# Side-chain choices in a nanobody against a DUF86 protein

The starting design is a nanobody modelled against a largely helical patch of a DUF86 domain-containing protein from Bacteroidales.

Target sequence: MREKVRDKGRLEHILEQLQNVESFLSGKTLADLQADKILQYAVIKSIEIIGEAAYMLSNEFRTQHSEVEWDGIIRMRHVLVHGYYQISVPLVWSIIEEDLPSFKEQIVKLLEITNTSRQTF

Starting nanobody: QWQLVESGGGLVQAGGSLRLSCTASGFPVRKYLMGWYRQTAGNEREWVAFIFGPRSKAYADSVKGRFTISRDNAKNTVYLQMNSLKPEDTAVYYCAALLDEDGDVEWYWGQGTPVTVSS

The predicted pose of the binder on its target:
């Protein structure tokens, strides 16, 4: 009961950070990201928040929605710890381009389900 | 115990192809950052390619367009398809995994597979 309210808040936070990444990178290229350390830090911070929020979801919620690759989302931030400046930027770019759009769609669907559940007494 | 075992290295003529394999045991490759590095004598290991998550891949500029990383989750194996090989691709190739245990995130390495590209 209280965990369902916390899980919704975690999903909302994840969506906010996905939207922030889109905003930060609007009109940008990989070369722009490679050249701009402030932009890199902003994107990296959003990725860390997403991973932490996903980690803090209840085990029950993650098990119930195993269509999402939660382990990969949670470990996404590990790329930043060991591959930082010369290696991690191309991989971060690939994650944003190839994986995050479908993950965002999954988060939107999960929020719709969670909102519907709140309407029952 | 975690283990990474590379295979598929050898001697090949310039312009040729090789496929390297890396079979993991003790952990599922689908859940972790996996990649390939290479090393020549007297030099630091050089990053070659990464695979992460459902679709994410990245390549060093020196191999982009010639090398393809892929994964077979059922066989718990990562591959490096190397095409249009050049003498400068000569190196020992290492499979790598970024694993986490008890809050520590560290690279784990295979023993390496040598590749020689003759001109």
């Amino acid at each position: 009961m209280r965990e369902k309210v916390r899980d919704k808040g975690r999903l909302e936070h994840i969506l906010e950070q996905l939207q922030n990444v889109e905003s930060f990178l609007s009109g940008k290229t990989l070369a722009d990201l490679q050249a701009d350390k402030i932009l890199q830090y902003a994107v990296i911070k959003s990725i860390e928040i997403i991973g932490e929020a996903a980690y803090m979801l209840s085990n029950e919620f993650r098990t119930q929605h195993s269509e999402v690759e939660w382990d990969g989302i949670i470990r996404m931030r590990h790329v930043l710890v060991h591959g930082y400046y010369q290696i991690s930027v191309p991989l971060v770019w690939s994650i944003i381009e190839e994986d995050l759009p479908s993950f965002k769609e999954q988060i939107v669907k999960l929020l719709e389900i969670t909102n519907t559940s709140r309407q029952t007494f | 115990q975690w283990q990474l075992v590379e295979s598929g290295g050898g001697l090949v003529q310039a312009g040729g192809s090789l496929r390297l394999s890396c079979t993991a045991s003790g952990f599922p490759v689908r859940k972790y950052l996996m990649g390939w590095y290479r090393q020549t004598a007297g030099n630091e290991r050089e990053w070659v390619a990464f695979i992460f998550g459902p679709r994410s891949k990245a390549y060093a500029d020196s191999v982009k367009g010639r090398f393809t990383i892929s994964r077979d989750n059922a066989k718990n194996t990562v591959y490096l398809q190397m095409n249009s090989l050049k003498p400068e691709d000569t190196a020992v190739y290492y499979c790598a995994a970024l694993l986490d245990e008890d809050g520590d995130v560290e690279w784990y390495w295979g023993q390496g597979t040598p590749v020689t590209v003759s001109s």

Residues are numbered sequentially along each chain, not by an antibody scheme, and belong to the binder unless labelled as the target's. All structures and binding effects here are computed rather than measured.

CDR2 supplies much of the interface: Phe52 lies against target Met76, Leu91 and Ile95, while Arg55 and Ser56 engage target Asp99. Lys31 in CDR1 forms a salt bridge with target Asp71, and Asp100 in CDR3 forms another with target Arg75. Each design modifies the best design so far, and only improvements are carried forward.

1. A58V/L98S is predicted to weaken binding. Ala58 originally rests against target Pro90 and Leu91, and Leu98 against target His78. The variant has no reliable placement, so crowding by valine and lost leucine packing are only possible explanations.

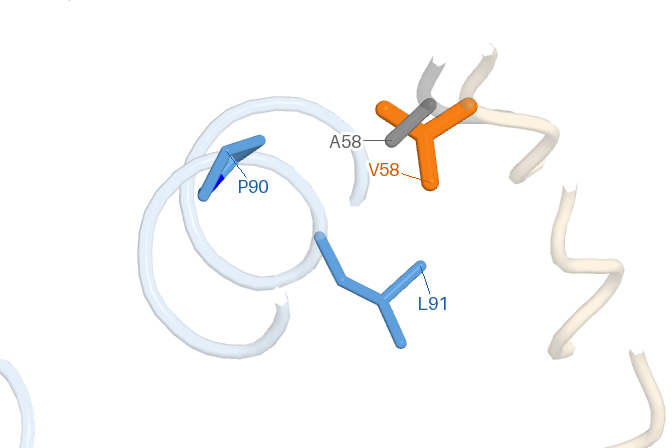
A58V beside target Pro90 and Leu91, with the old side chain gray, the new one orange and target residues blue. Throughout, dashed lines are the polar contacts of just the one model drawn; some don't hold up in repeat predictions, and the text doesn't count them.

2. With D100N/E106D, predicted binding is greatly reduced. Asparagine lacks the charge that pairs Asp100 with target Arg75, whereas Glu106 has no steady contact to lose. The salt bridge is thus the likelier cause, although the new arrangement is uncertain.

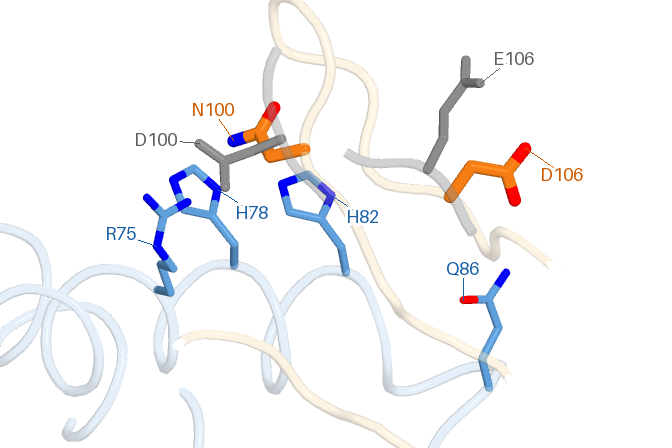
D100N/E106D with target Arg75, His78, His82 and Gln86.

3. F52W/R55H is predicted to be tolerated, leaving binding about unchanged. Trp52 reaches target Ile73 but gives up target Arg75 and Leu91, and His55 replaces the salt bridge to target Asp99 with a hydrogen bond. Gains and losses may cancel, and the starting design stays.

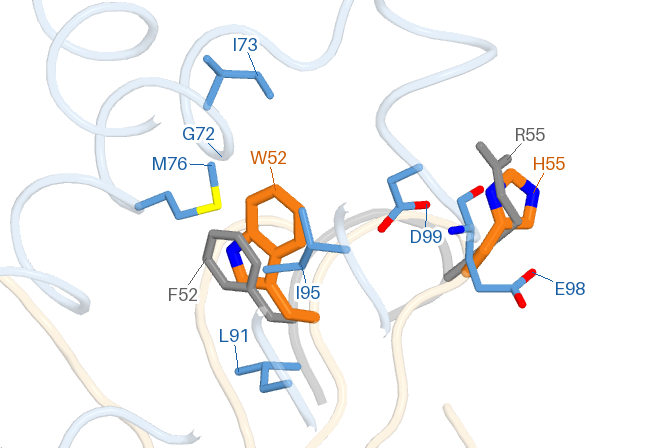
F52W/R55H among target Ile73, Met76, Ile95 and Asp99.

4. Y32Q/R55H/W107Q is computed to be highly unfavorable. The edits remove aromatic rings from against target Arg75 and His82, and no dependable pose emerges. Since His55 appears in the tolerated design 3, suspicion falls mainly on the lost rings.

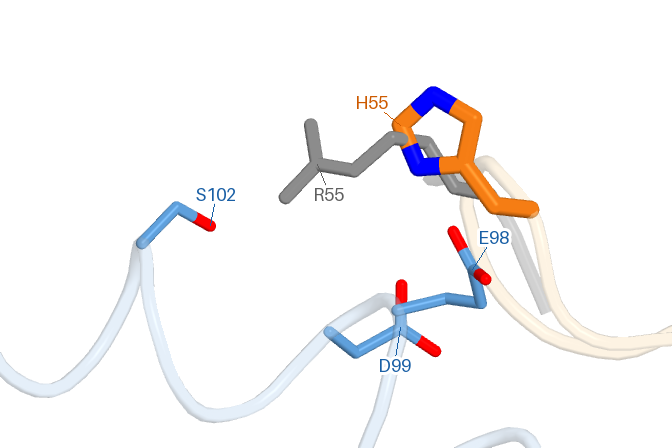
R55H near target Glu98, Asp99 and Ser102.

5. R55N/D100R is predicted to be very damaging. Both original residues form salt bridges, to target Asp99 and Arg75 respectively. Neutralizing one and reversing the other plausibly spoils the charge match, though the new contacts cannot be assigned.

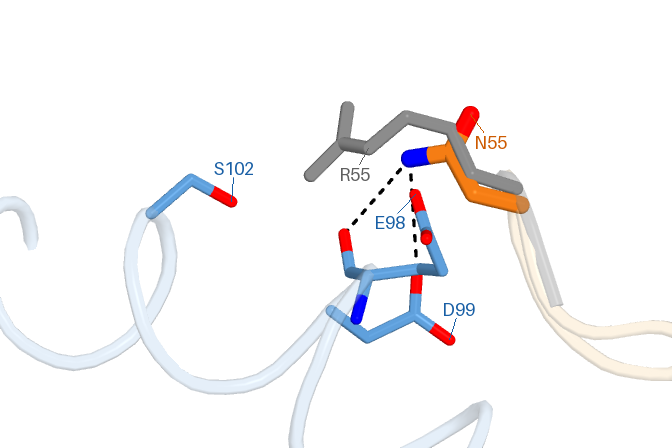
R55N with target Glu98, Asp99 and Ser102.

6. A58Y/W107N reduces predicted binding. Tyrosine may be too large for alanine's place by target Pro90 and Leu91, and asparagine offers target His82 less surface than tryptophan does. The model is too uncertain to separate these effects.

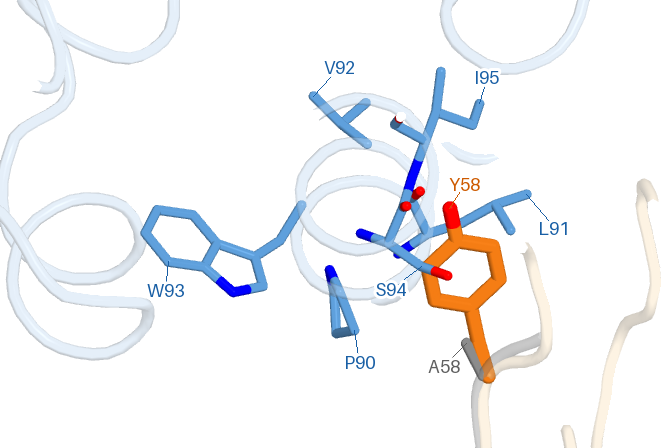
A58Y laid onto the earlier pose, near target Pro90, Leu91 and Ser94.

7. G53T/P54Q improves predicted binding. Gly53 only grazes target Asp99, whereas Thr53 packs against it and forms a hydrogen bond. Gln54 gives up proline's contact with that aspartate, and Tyr32 loses its hydrogen bond to target Arg75. Threonine's hydroxyl, a good partner for a carboxylate, may outweigh such losses. Both edits are carried forward.

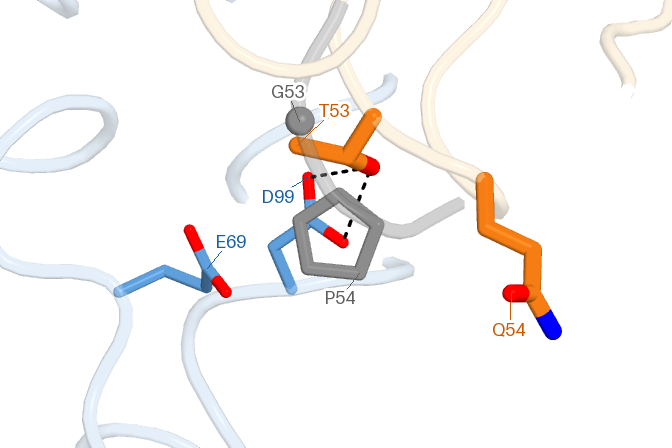
G53T/P54Q beside target Glu69 and Asp99.

8. S56I/A58L is predicted to weaken binding sharply. Ser56 fits against target Ser94 and Ile95 and hydrogen-bonds to target Asp99. Isoleucine has no hydroxyl, and both edits add bulk, which may explain why the nanobody finds no convincing position.

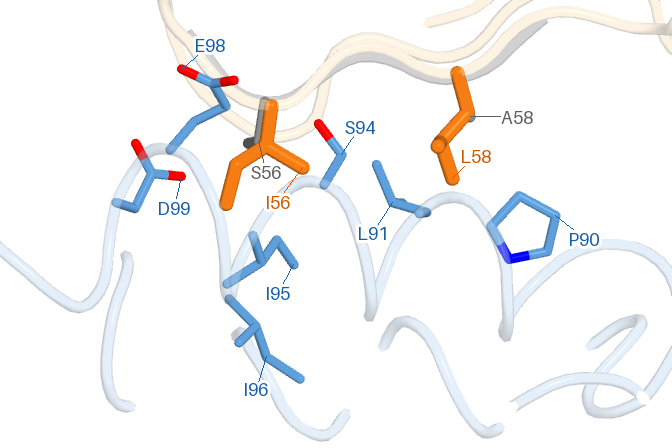
S56I/A58L laid onto the earlier pose, with target Pro90, Leu91, Ile95 and Asp99.

9. Y32N/F50L/T53Y is computed to be favorable. Tyr53 loses threonine's hydrogen bond but spreads across target Glu69, Gly72, Ile73 and Asp99, bonding to the backbone of that glutamate. Asn32 trades packing for a hydrogen bond at target Arg75, and Leu50 keeps target Leu91 while releasing target Ile87. The tyrosine's broad contact is the likeliest benefit, though it is not tested alone. All three edits are kept.

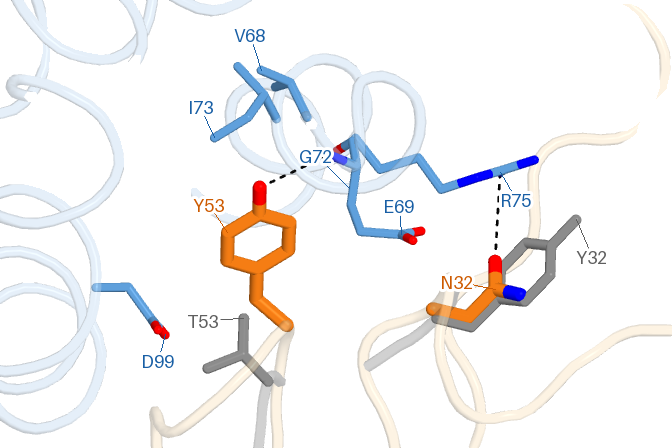
T53Y and Y32N with target Glu69, Gly72, Ile73, Arg75 and Asp99.

10. Predicted binding falls steeply with Y53G/K57T. Glycine gives up nearly all of Tyr53's contacts, while Thr57 retains the hydrogen bond to target Ser94, which uses the binder's backbone. This points to the missing ring as the main cost.

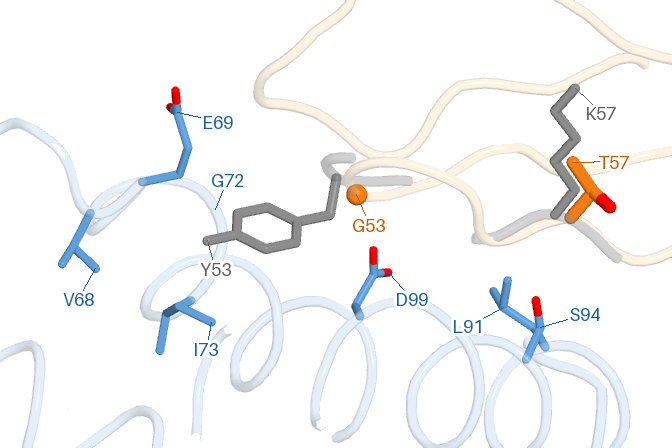
Y53G/K57T with target Glu69, Ile73, Ser94 and Asp99.

11. F52Y/Y53G is predicted to be very harmful. Tyr52 gains a hydrogen bond to the backbone of target Gly72 but loses phenylalanine's contact with target Met76. Gly53 again leaves target Glu69 and Ile73 without the ring, suggesting a cause shared with design 10.

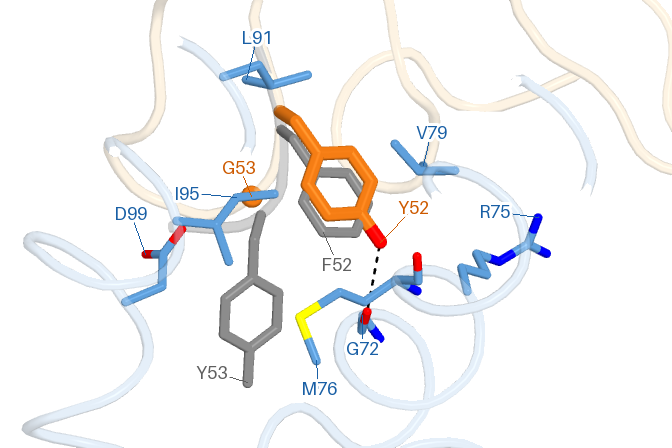
F52Y/Y53G near target Gly72, Met76, Val79 and Asp99.

12. K31T/N32Y/Q54P greatly reduces predicted binding. Thr31 touches target Gly72 but cannot replace lysine's salt bridge to target Asp71. Tyr32 adds packing against target Arg75, and Pro54 meets target Asp99 as Tyr53 loses that contact. The lost charge pair or an altered CDR2 loop may be responsible, despite gains elsewhere.

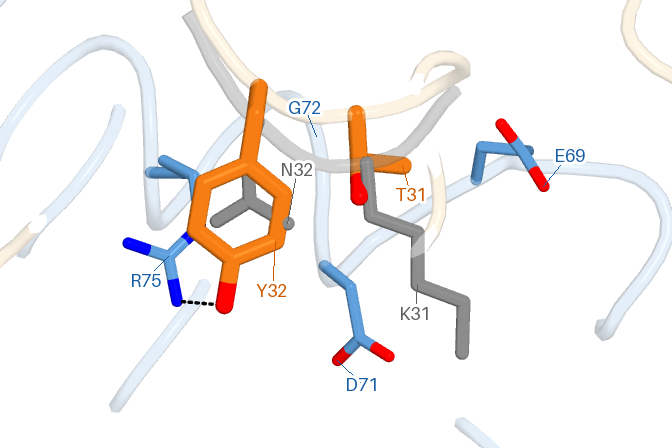
K31T and N32Y beside target Asp71, Gly72 and Arg75.

13. A58V/W107Q is computed to be unfavorable. Valine touches target Pro90 and Leu91 just as alanine does, and Gln107 loses only a glancing contact with target Ile87. These small differences do not explain the result.

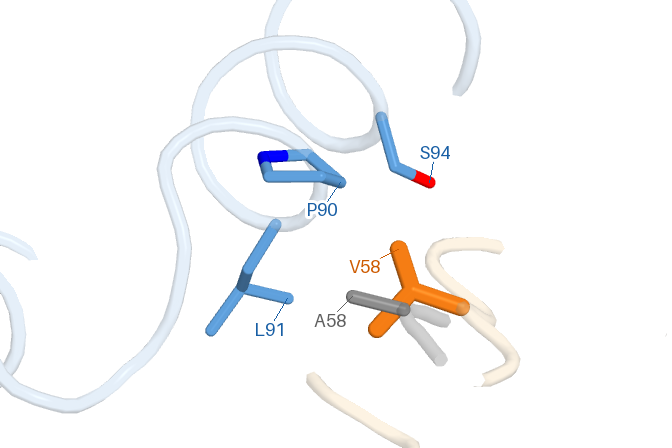
A58V with target Pro90, Leu91 and Ser94.

14. For F52Q/Y53Q/D100N, the prediction is much weaker binding. Phe52 had covered target Met76, Val79 and Ile95, Tyr53 the patch around target Ile73, and Asp100 had touched target His78. Flexible, polar glutamines are probably poor substitutes for the rings, but no trustworthy pose confirms this.

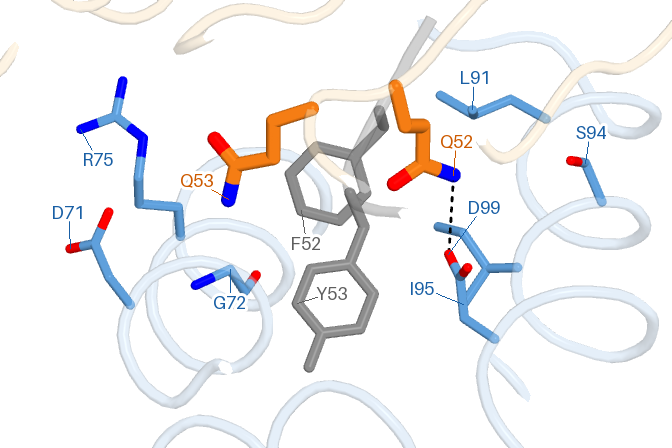
F52Q and Y53Q with target Gly72, Arg75, Ile95 and Asp99.

15. L50M/K57H is predicted to be damaging. Met50 loses leucine's packing against target Leu91 and merely brushes target Ile87, while His57 preserves the backbone hydrogen bond to target Ser94. A poorer hydrophobic fit at position 50 is the more evident explanation.

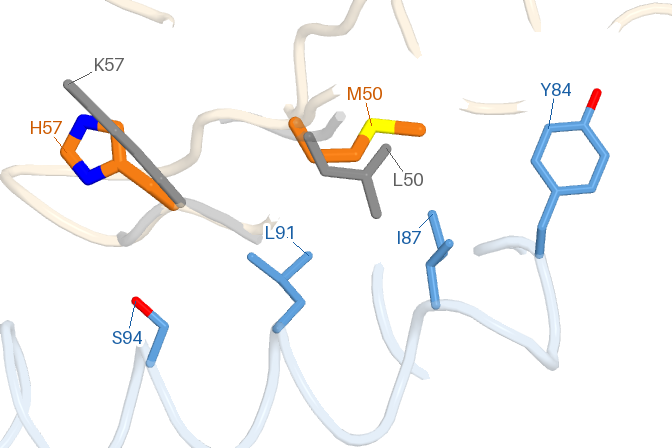
L50M/K57H near target Ile87, Leu91 and Ser94.

16. L33I/A58W is computed to be strongly unfavorable. The nanobody adopts a different pose, with position 58 moving from target Pro90 and Leu91 to target Ile95 and Asp99. Ile33 keeps target Val79 but also loses target Leu91. The large indole probably cannot fit where alanine sat.

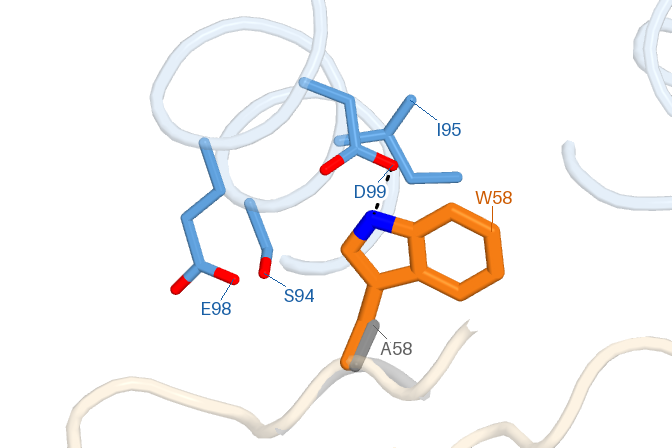
A58W with target Ile95 and Asp99, the old binder laid onto the new pose.

17. Predicted binding is reduced by F52W/D100Q. Trp52 keeps phenylalanine's contacts and adds target Gly72, but Gln100 scarcely reaches target His78, against which aspartate packed. Because tryptophan appears in the tolerated design 3, losing the acid near target Arg75 seems the likelier cost.

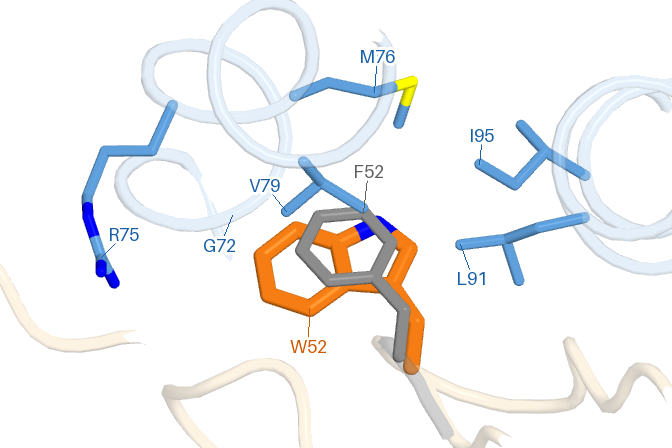
F52W among target Gly72, Met76, Val79 and Ile95.

18. K31N/S56N is predicted to weaken binding severely. Asn31 lacks the charge to pair with target Asp71, and Asn56 may be too large to reproduce serine's hydrogen bonds around target Ile95 and Asp99. With the variant's placement unresolved, either edit could be responsible.

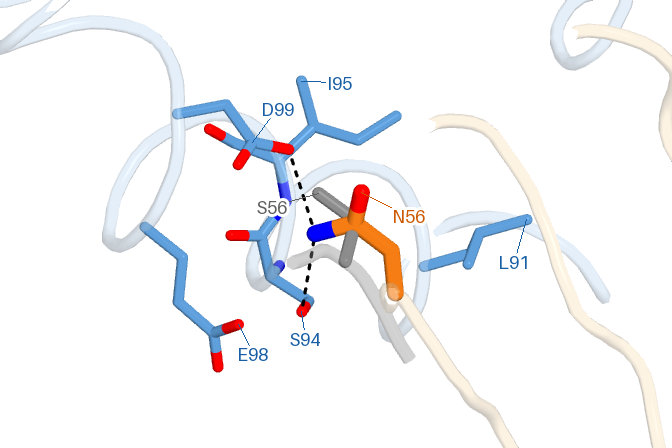
S56N beside target Ser94, Ile95 and Asp99.

19. N32Y/F52Y is predicted to be advantageous. Tyr32 keeps the hydrogen bond to target Arg75 and adds packing, while Asp100 regains its salt bridge to that arginine. Tyr52 leaves target Ile95 but hydrogen-bonds to the backbones of target Gly72 and Met76, adding polar anchoring to an aromatic contact. These edits also occur in designs 11 and 12, which suggests that their companions caused those losses. Both are kept.

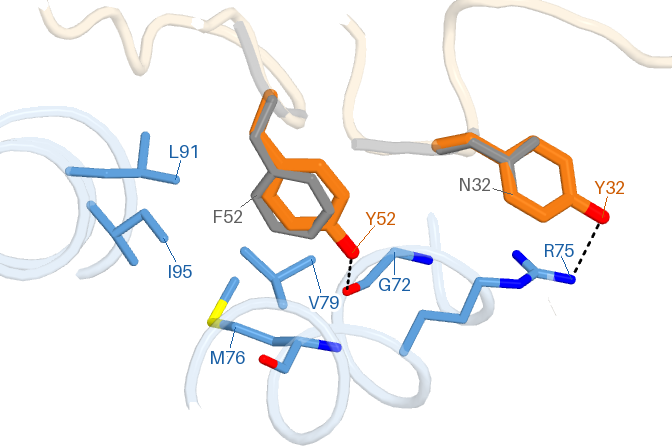
N32Y/F52Y with target Gly72, Arg75, Met76 and Val79.

Design 19 is the best overall, with predicted binding greatly improved over the start. Its net edits are F50L/F52Y/G53Y/P54Q, all in CDR2.

Final nanobody: QWQLVESGGGLVQAGGSLRLSCTASGFPVRKYLMGWYRQTAGNEREWVALIYYQRSKAYADSVKGRFTISRDNAKNTVYLQMNSLKPEDTAVYYCAALLDEDGDVEWYWGQGTPVTVSS

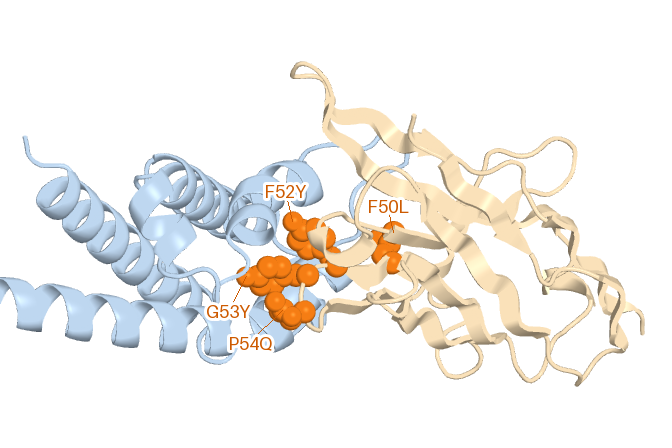
The final complex, with the target pale blue, the binder pale orange and side chains that differ from the start as orange spheres.

Against this target, the predictions favor neighboring tyrosines at positions 52 and 53, whose rings cover the surface from target Glu69 to Val79 and which hydrogen-bond to its backbone. Leucines at 33 and 50 supply hydrophobic contact with target Leu91, and a small, polar Ser56 joins the backbone of Arg55 in holding target Asp99. Around this core, they favor matched charges: Lys31 opposite target Asp71, and Asp100, supported by Tyr32, opposite target Arg75.

The changes to avoid are enlarging Ala58 or Ser56, removing the ring at 53, and giving up the charge at 31 or 100. Every design containing one of these has weaker predicted binding, although each combines several edits, so the preference at any single position remains an inference.